Antibody variants against a Neisseria transposase

The target is an IS116/IS110/IS902 family transposase from Neisseria, possibly a single domain of it: MTKYGNRRIRGSLFMAALVAFKNNYFPAFTNRLKKAKKPKMLIIGALMRKILVVAFNLYKTETDFDKTRYQTA

Our starting antibody Fv, with VH and VL each numbered sequentially, is: VH: EVQLVQSGAEVKKPGESLKISCKGSGYFFFVGFIAWVRQMPGKGLEWMGMIIPILDAIRYSPSFQGQVTISADKSITTAYLQWSSLKASDTAMYYCARWDGRGDPYINYWGQGTLVTVSS VL: DIVMTQTPLSSPVTLGQPASISCRSSQSLLDSKGDNKLSWLQQRPGQPPRLLIYKASTRYSGVPDRFSGSGAGTDFTLKISRVEAEDVGVYYCMQELQLPRTFGGGTKVEIK

Every structure and binding change here is a computer prediction, not a measurement.

We begin with VH R59Y and VL R101Y. VH R59 hydrogen-bonds to the backbone of target E62 and rests against T63, while VL R101 forms a salt bridge with E62. Provided both edits are present, the binder's hold is predicted to loosen sharply. No reliable pose emerges, but removing two positive charges beside a glutamate is a plausible cause.

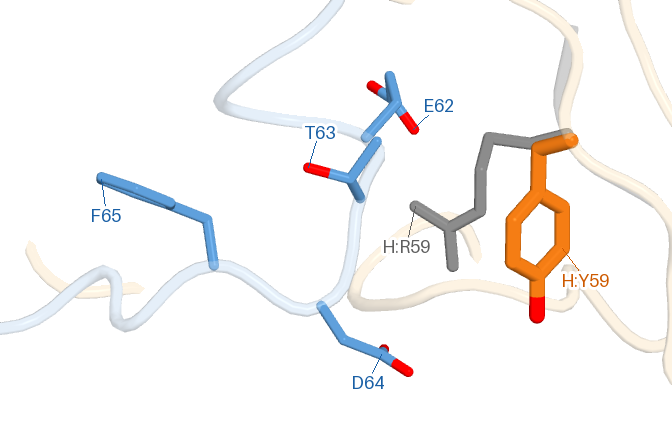
VH R59Y, with the old side chain gray, the new one orange, and target E62, T63, D64 and F65 blue. Dashes in these pictures mark polar contacts in a single prediction; a bond that most other predictions lack is treated as absent in the text.

Now pair VH R59Y with VH I54W, replacing an isoleucine that touches target S12 and L13. Under these edits, the modelled interface becomes weaker. The binder's placement is uncertain; tryptophan may crowd the helix, or the arginine may be missed.

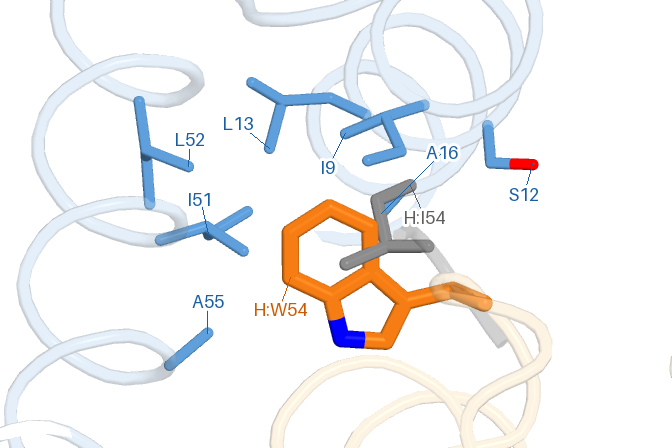
VH I54W beside target S12, L13 and A16.

Next come VH L55E and VH R59I. The leucine lies against target A55 and Y59, the arginine against E62 and T63. The predicted verdict: unfavorable. Without a dependable pose, we can only infer that charge suits this nonpolar patch poorly, or that losing the arginine's hydrogen bond hurts.

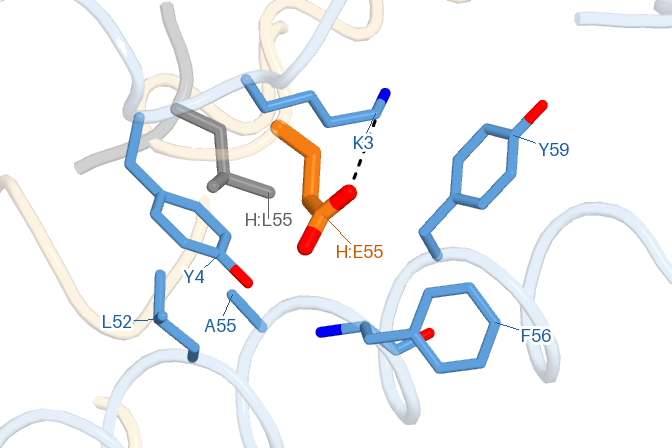
VH L55E near target A55, F56 and Y59.

Consider VH Y27V with VH I52R. The tyrosine meets target Y25 through packing and a backbone hydrogen bond, and the isoleucine touches target L58 and Y59. Were the binder to take these on, the expected result would be a large loss of binding. The new contacts are unresolved, though a long, charged arginine probably fits badly against those hydrophobic side chains.

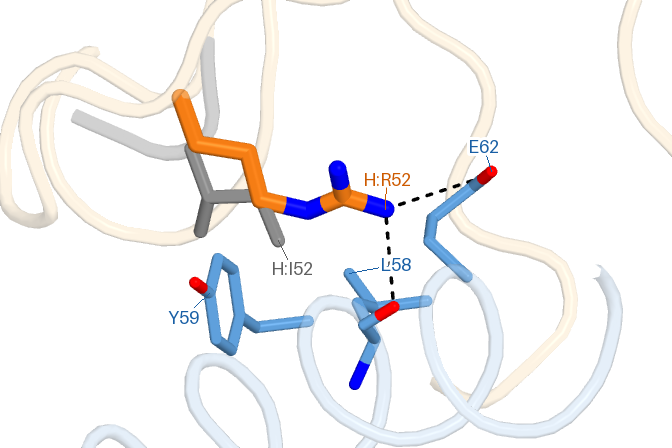
VH I52R with target L58, Y59 and E62.

Another variant combines VH G26A, where glycine only grazes target Y25, with VL R101E, at the salt bridge to target E62. With these edits, the binder is predicted to bind less avidly. Its pose is unsettled, but repulsion between the two glutamates seems likely.

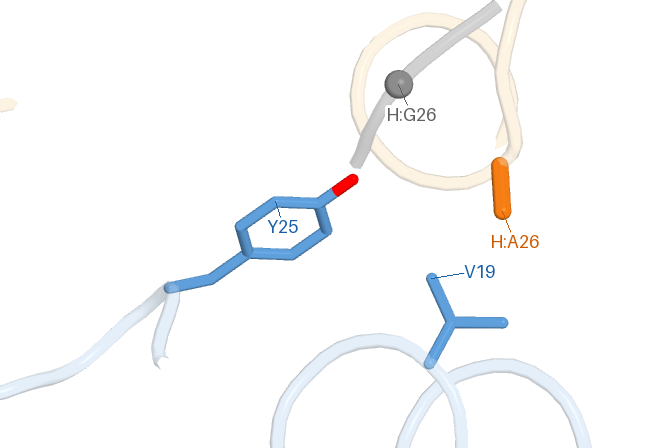
VH G26A laid onto the baseline pose, near target V19 and Y25.

We return to the isoleucine at target S12 and L13 and the arginine at target E62, with VH I54R and VH R59N. These edits are expected to weaken binding greatly. There is no trustworthy structure to inspect; perhaps charge is unwelcome at the first site, and asparagine too short at the second.

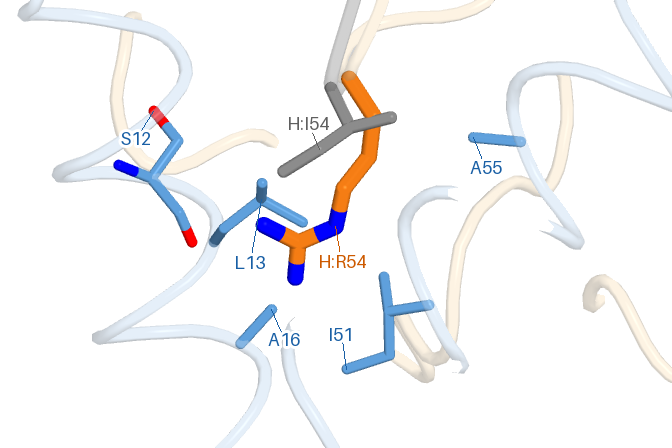
VH I54R laid onto the baseline pose, near target S12 and L13.

What about VH L55W with VH R102D? The leucine contacts target A55 and Y59, while the arginine just brushes target Y25. Provided both edits are made, the computed hold loosens considerably. No clear pose results, so crowding by tryptophan and the charge reversal both remain possible causes.

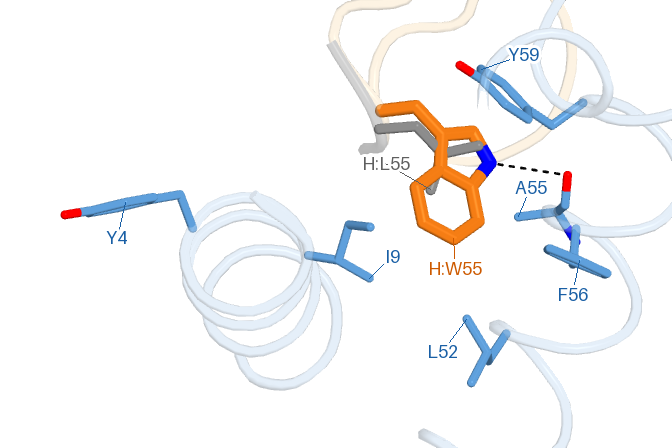
VH L55W beside target A55, F56 and Y59.

Still working from the starting design, we try VH G32S and VH D100E. The glycine scarcely reaches target L58, and the aspartate has no lasting contact. Under these edits, the predicted interface becomes stronger, and this variant becomes the baseline. Neither new residue gains a contact. Elsewhere, VH L55 picks up target F56, while VH Y27 loses its hydrogen bond to target Y25 and VH M50 leaves target E62. The contacts don't readily explain the gain.

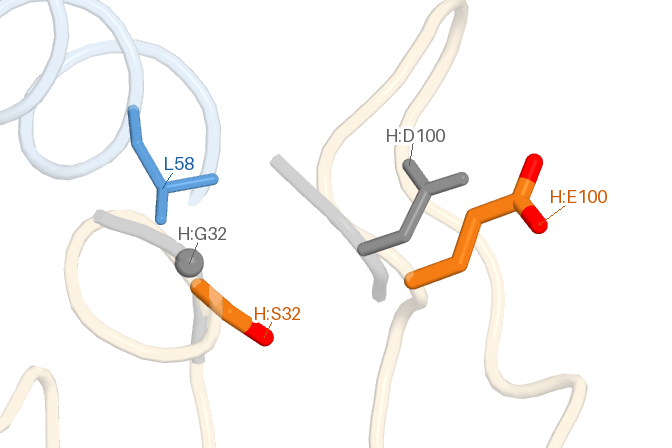
VH G32S and VH D100E with target L58.

On this baseline we make VH V31G and VL E96V. The valine sits against target V54; the glutamate has no consistent partner on the target. The prediction: strongly unfavorable. The binder cannot be placed reliably, but glycine may both remove packing and make the loop floppier.

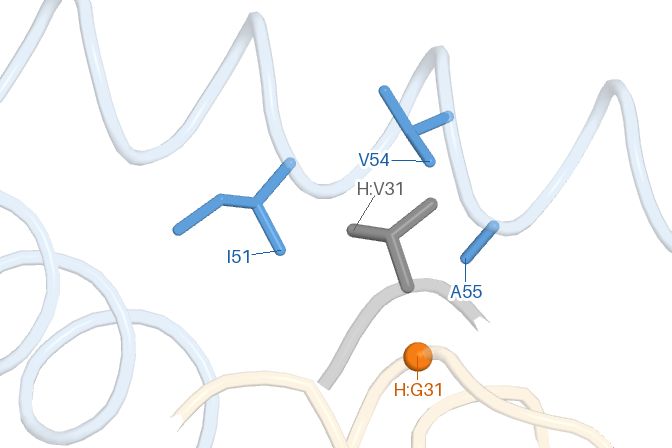
VH V31G near target I51, V54 and A55.

Now take VH F33R and VL L99Q, where phenylalanine touches target L58 and leucine touches target E62. Were the binder to adopt both, the predicted result would be an improvement, so both join the baseline. VH R33 keeps the L58 contact and forms a salt bridge with E62, to which VL Q99 hydrogen-bonds. VH M50 and VH R59 also regain contacts with E62, although VH W99 and VH P105 leave L58. Giving that glutamate polar partners probably helps, but we cannot divide the credit.

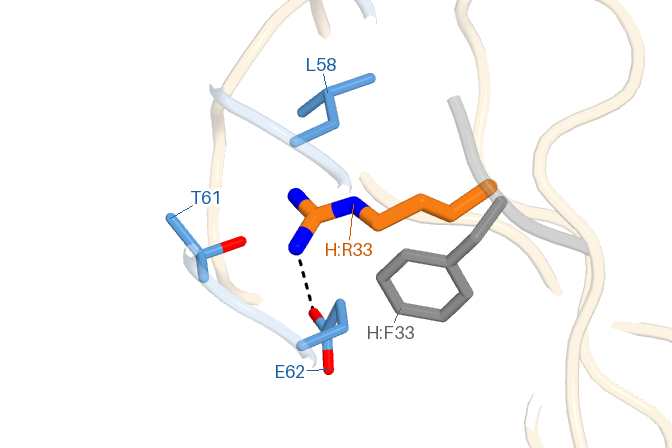
VH F33R with target L58, T61 and E62.

Next are VH I52L and VH I54V. The first isoleucine contacts target L58 and Y59, the second target S12 and L13. With these edits, the binder is predicted to bind far more avidly, and we carry both forward. VH L52 keeps only target Y59, VH V54 keeps both partners, and the pose shifts. VH F28 and VH V31 reach target F65, and VH R33 hydrogen-bonds to the backbone of target E62. Meanwhile VH V31 leaves target V54, VH R33 leaves target L58, and VH M50 leaves target E62. Subtle changes in hydrophobic shape may let the whole binder seat differently.

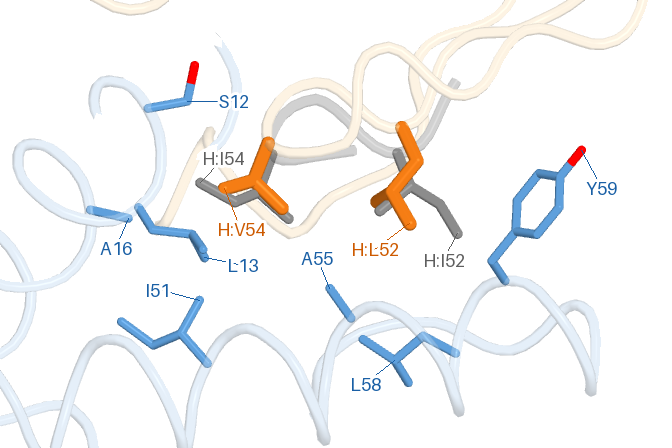
VH I52L and VH I54V among target S12, L13, L58 and Y59.

From there we try VH R33T and the reversal VH L52I. The arginine now engages target E62 and D64, with a salt bridge to D64, and the leucine touches target Y59. This pair is expected to weaken binding severely. Threonine only skims target L58, and VH F28 loses target F65. Isoleucine recovers L58 and VL Q99 bonds to E62 again, but apparently that cannot offset the losses.

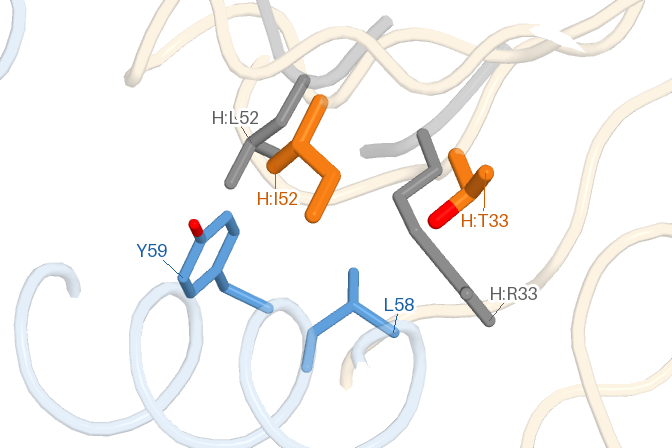
VH R33T and VH L52I near target L58 and Y59, with the baseline laid onto the variant's pose.

Turn to VH D56N and VH P105A. In the baseline, the aspartate forms a salt bridge with target R8 and the proline leans on target T63. Provided these edits are present, the modelled hold loosens. Neither replacement maintains a contact, probably because asparagine lacks the charge and alanine lacks the ring.

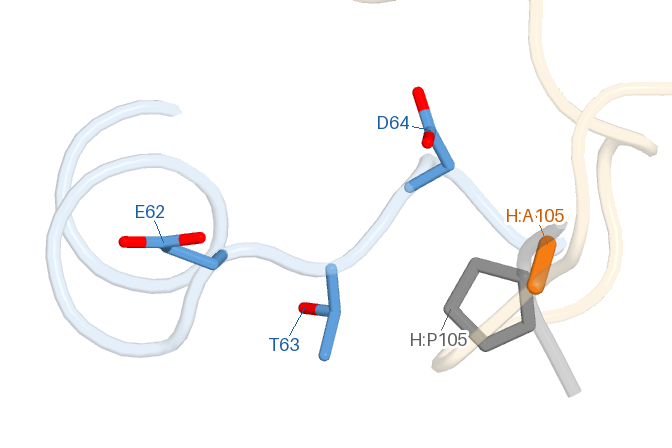
VH P105A beside target E62, T63 and D64.

Here VH R33T comes with VH G101R. The original arginine holds target E62 and D64, and the glycine lightly touches target D64, F65 and D66. Under these edits, the computed interface becomes weaker. Threonine merely grazes D64, and the new arginine grazes D64 and D66. VH R98 gains a salt bridge to D64, and VH R59 adds contacts with target Y59 and E62, yet nearby positive charge seems no substitute for VH R33.

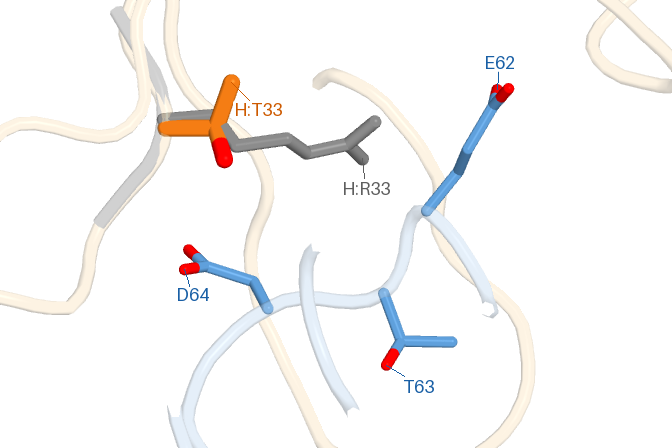
VH R33T with target E62, T63 and D64.

Now combine VH R33Y and VH D56N, at the salt bridges to target D64 and R8 respectively. The predicted effect: unfavorable. Tyrosine rests against target E62 without the arginine's polar bonds, and asparagine disengages. VH M50, VH V54 and VH R59 gain contacts, but the lost charge pairs probably matter more.

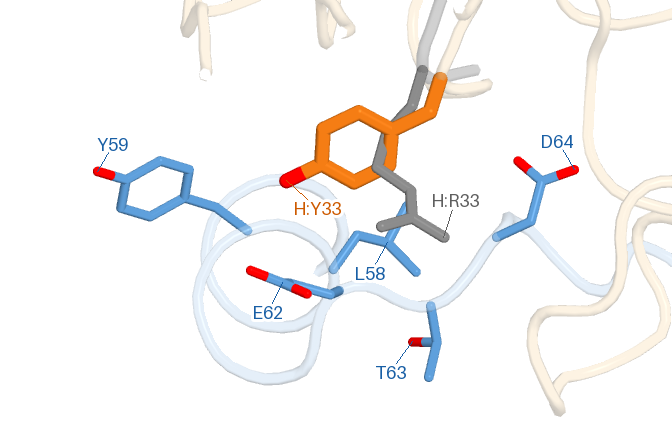
VH R33Y near target L58, E62 and D64.

Consider VH F28L with VH S32T. The phenylalanine nestles among target A16, V19, A20, Y25, F26, I51 and F65, while the serine hardly meets target D64. Were the binder to take on both, we would expect a major loss of binding. Leucine no longer reaches A16, V19 or F65, and threonine makes no stable contact. Leucine likely underfills this hydrophobic pocket, though threonine may contribute to the loss.

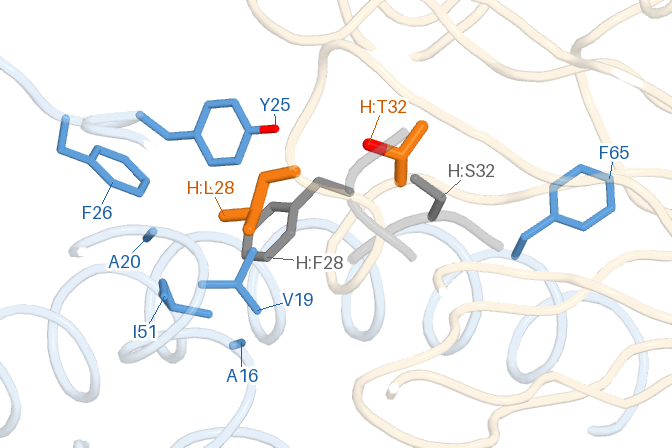
VH F28L and VH S32T with target A16, V19, Y25, F26 and F65.

Then we have VH F30V and VH V31Y. The phenylalanine covers target M15, A16 and V19, and the valine touches target F65. With these edits, the binder is predicted to bind much less avidly. No convincing pose appears; shrinking one side chain while enlarging its neighbor may spoil the loop's fit.

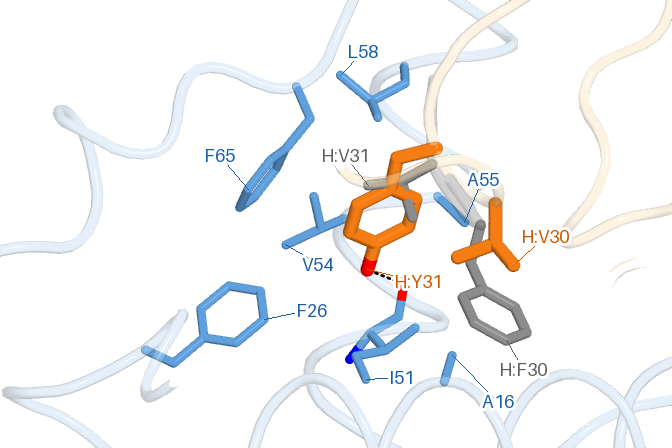
VH F30V and VH V31Y near target A16, I51, L58 and F65.

The best design overall carries VH G32S, F33R, I52L, I54V and D100E, plus VL L99Q, and is predicted to bind far better than the start: VH: EVQLVQSGAEVKKPGESLKISCKGSGYFFFVSRIAWVRQMPGKGLEWMGMILPVLDAIRYSPSFQGQVTISADKSITTAYLQWSSLKASDTAMYYCARWEGRGDPYINYWGQGTLVTVSS VL: DIVMTQTPLSSPVTLGQPASISCRSSQSLLDSKGDNKLSWLQQRPGQPPRLLIYKASTRYSGVPDRFSGSGAGTDFTLKISRVEAEDVGVYYCMQELQQPRTFGGGTKVEIK

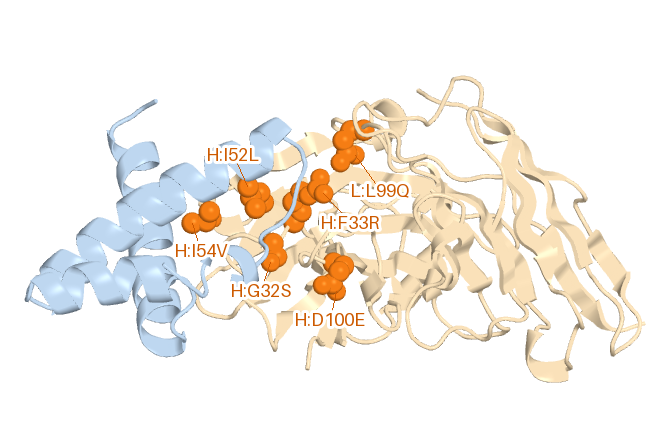
The final complex, with the target pale blue, the binder pale orange, and side chains that differ from the start as orange spheres.

So what does this target want? Because the edits come in pairs, preferences at single positions are inferences. The predictions favor aromatic rings at VH F28, in the pocket lined by target F26, I51 and F65, and at VH F30, over target M15, A16 and V19. They favor modest aliphatic side chains at VH V31, L52, V54 and L55, against target F65, Y59, L13 and A55 respectively.

They also favor well-placed complementary charges: VH R33 at target E62 and D64, VH R59 and VL R101 at target E62, and VH D56 at target R8. They argue against neutralizing or reversing those charges, shrinking the aromatic rings, stripping VH V31 down to glycine, or putting bulky or charged residues at the aliphatic positions.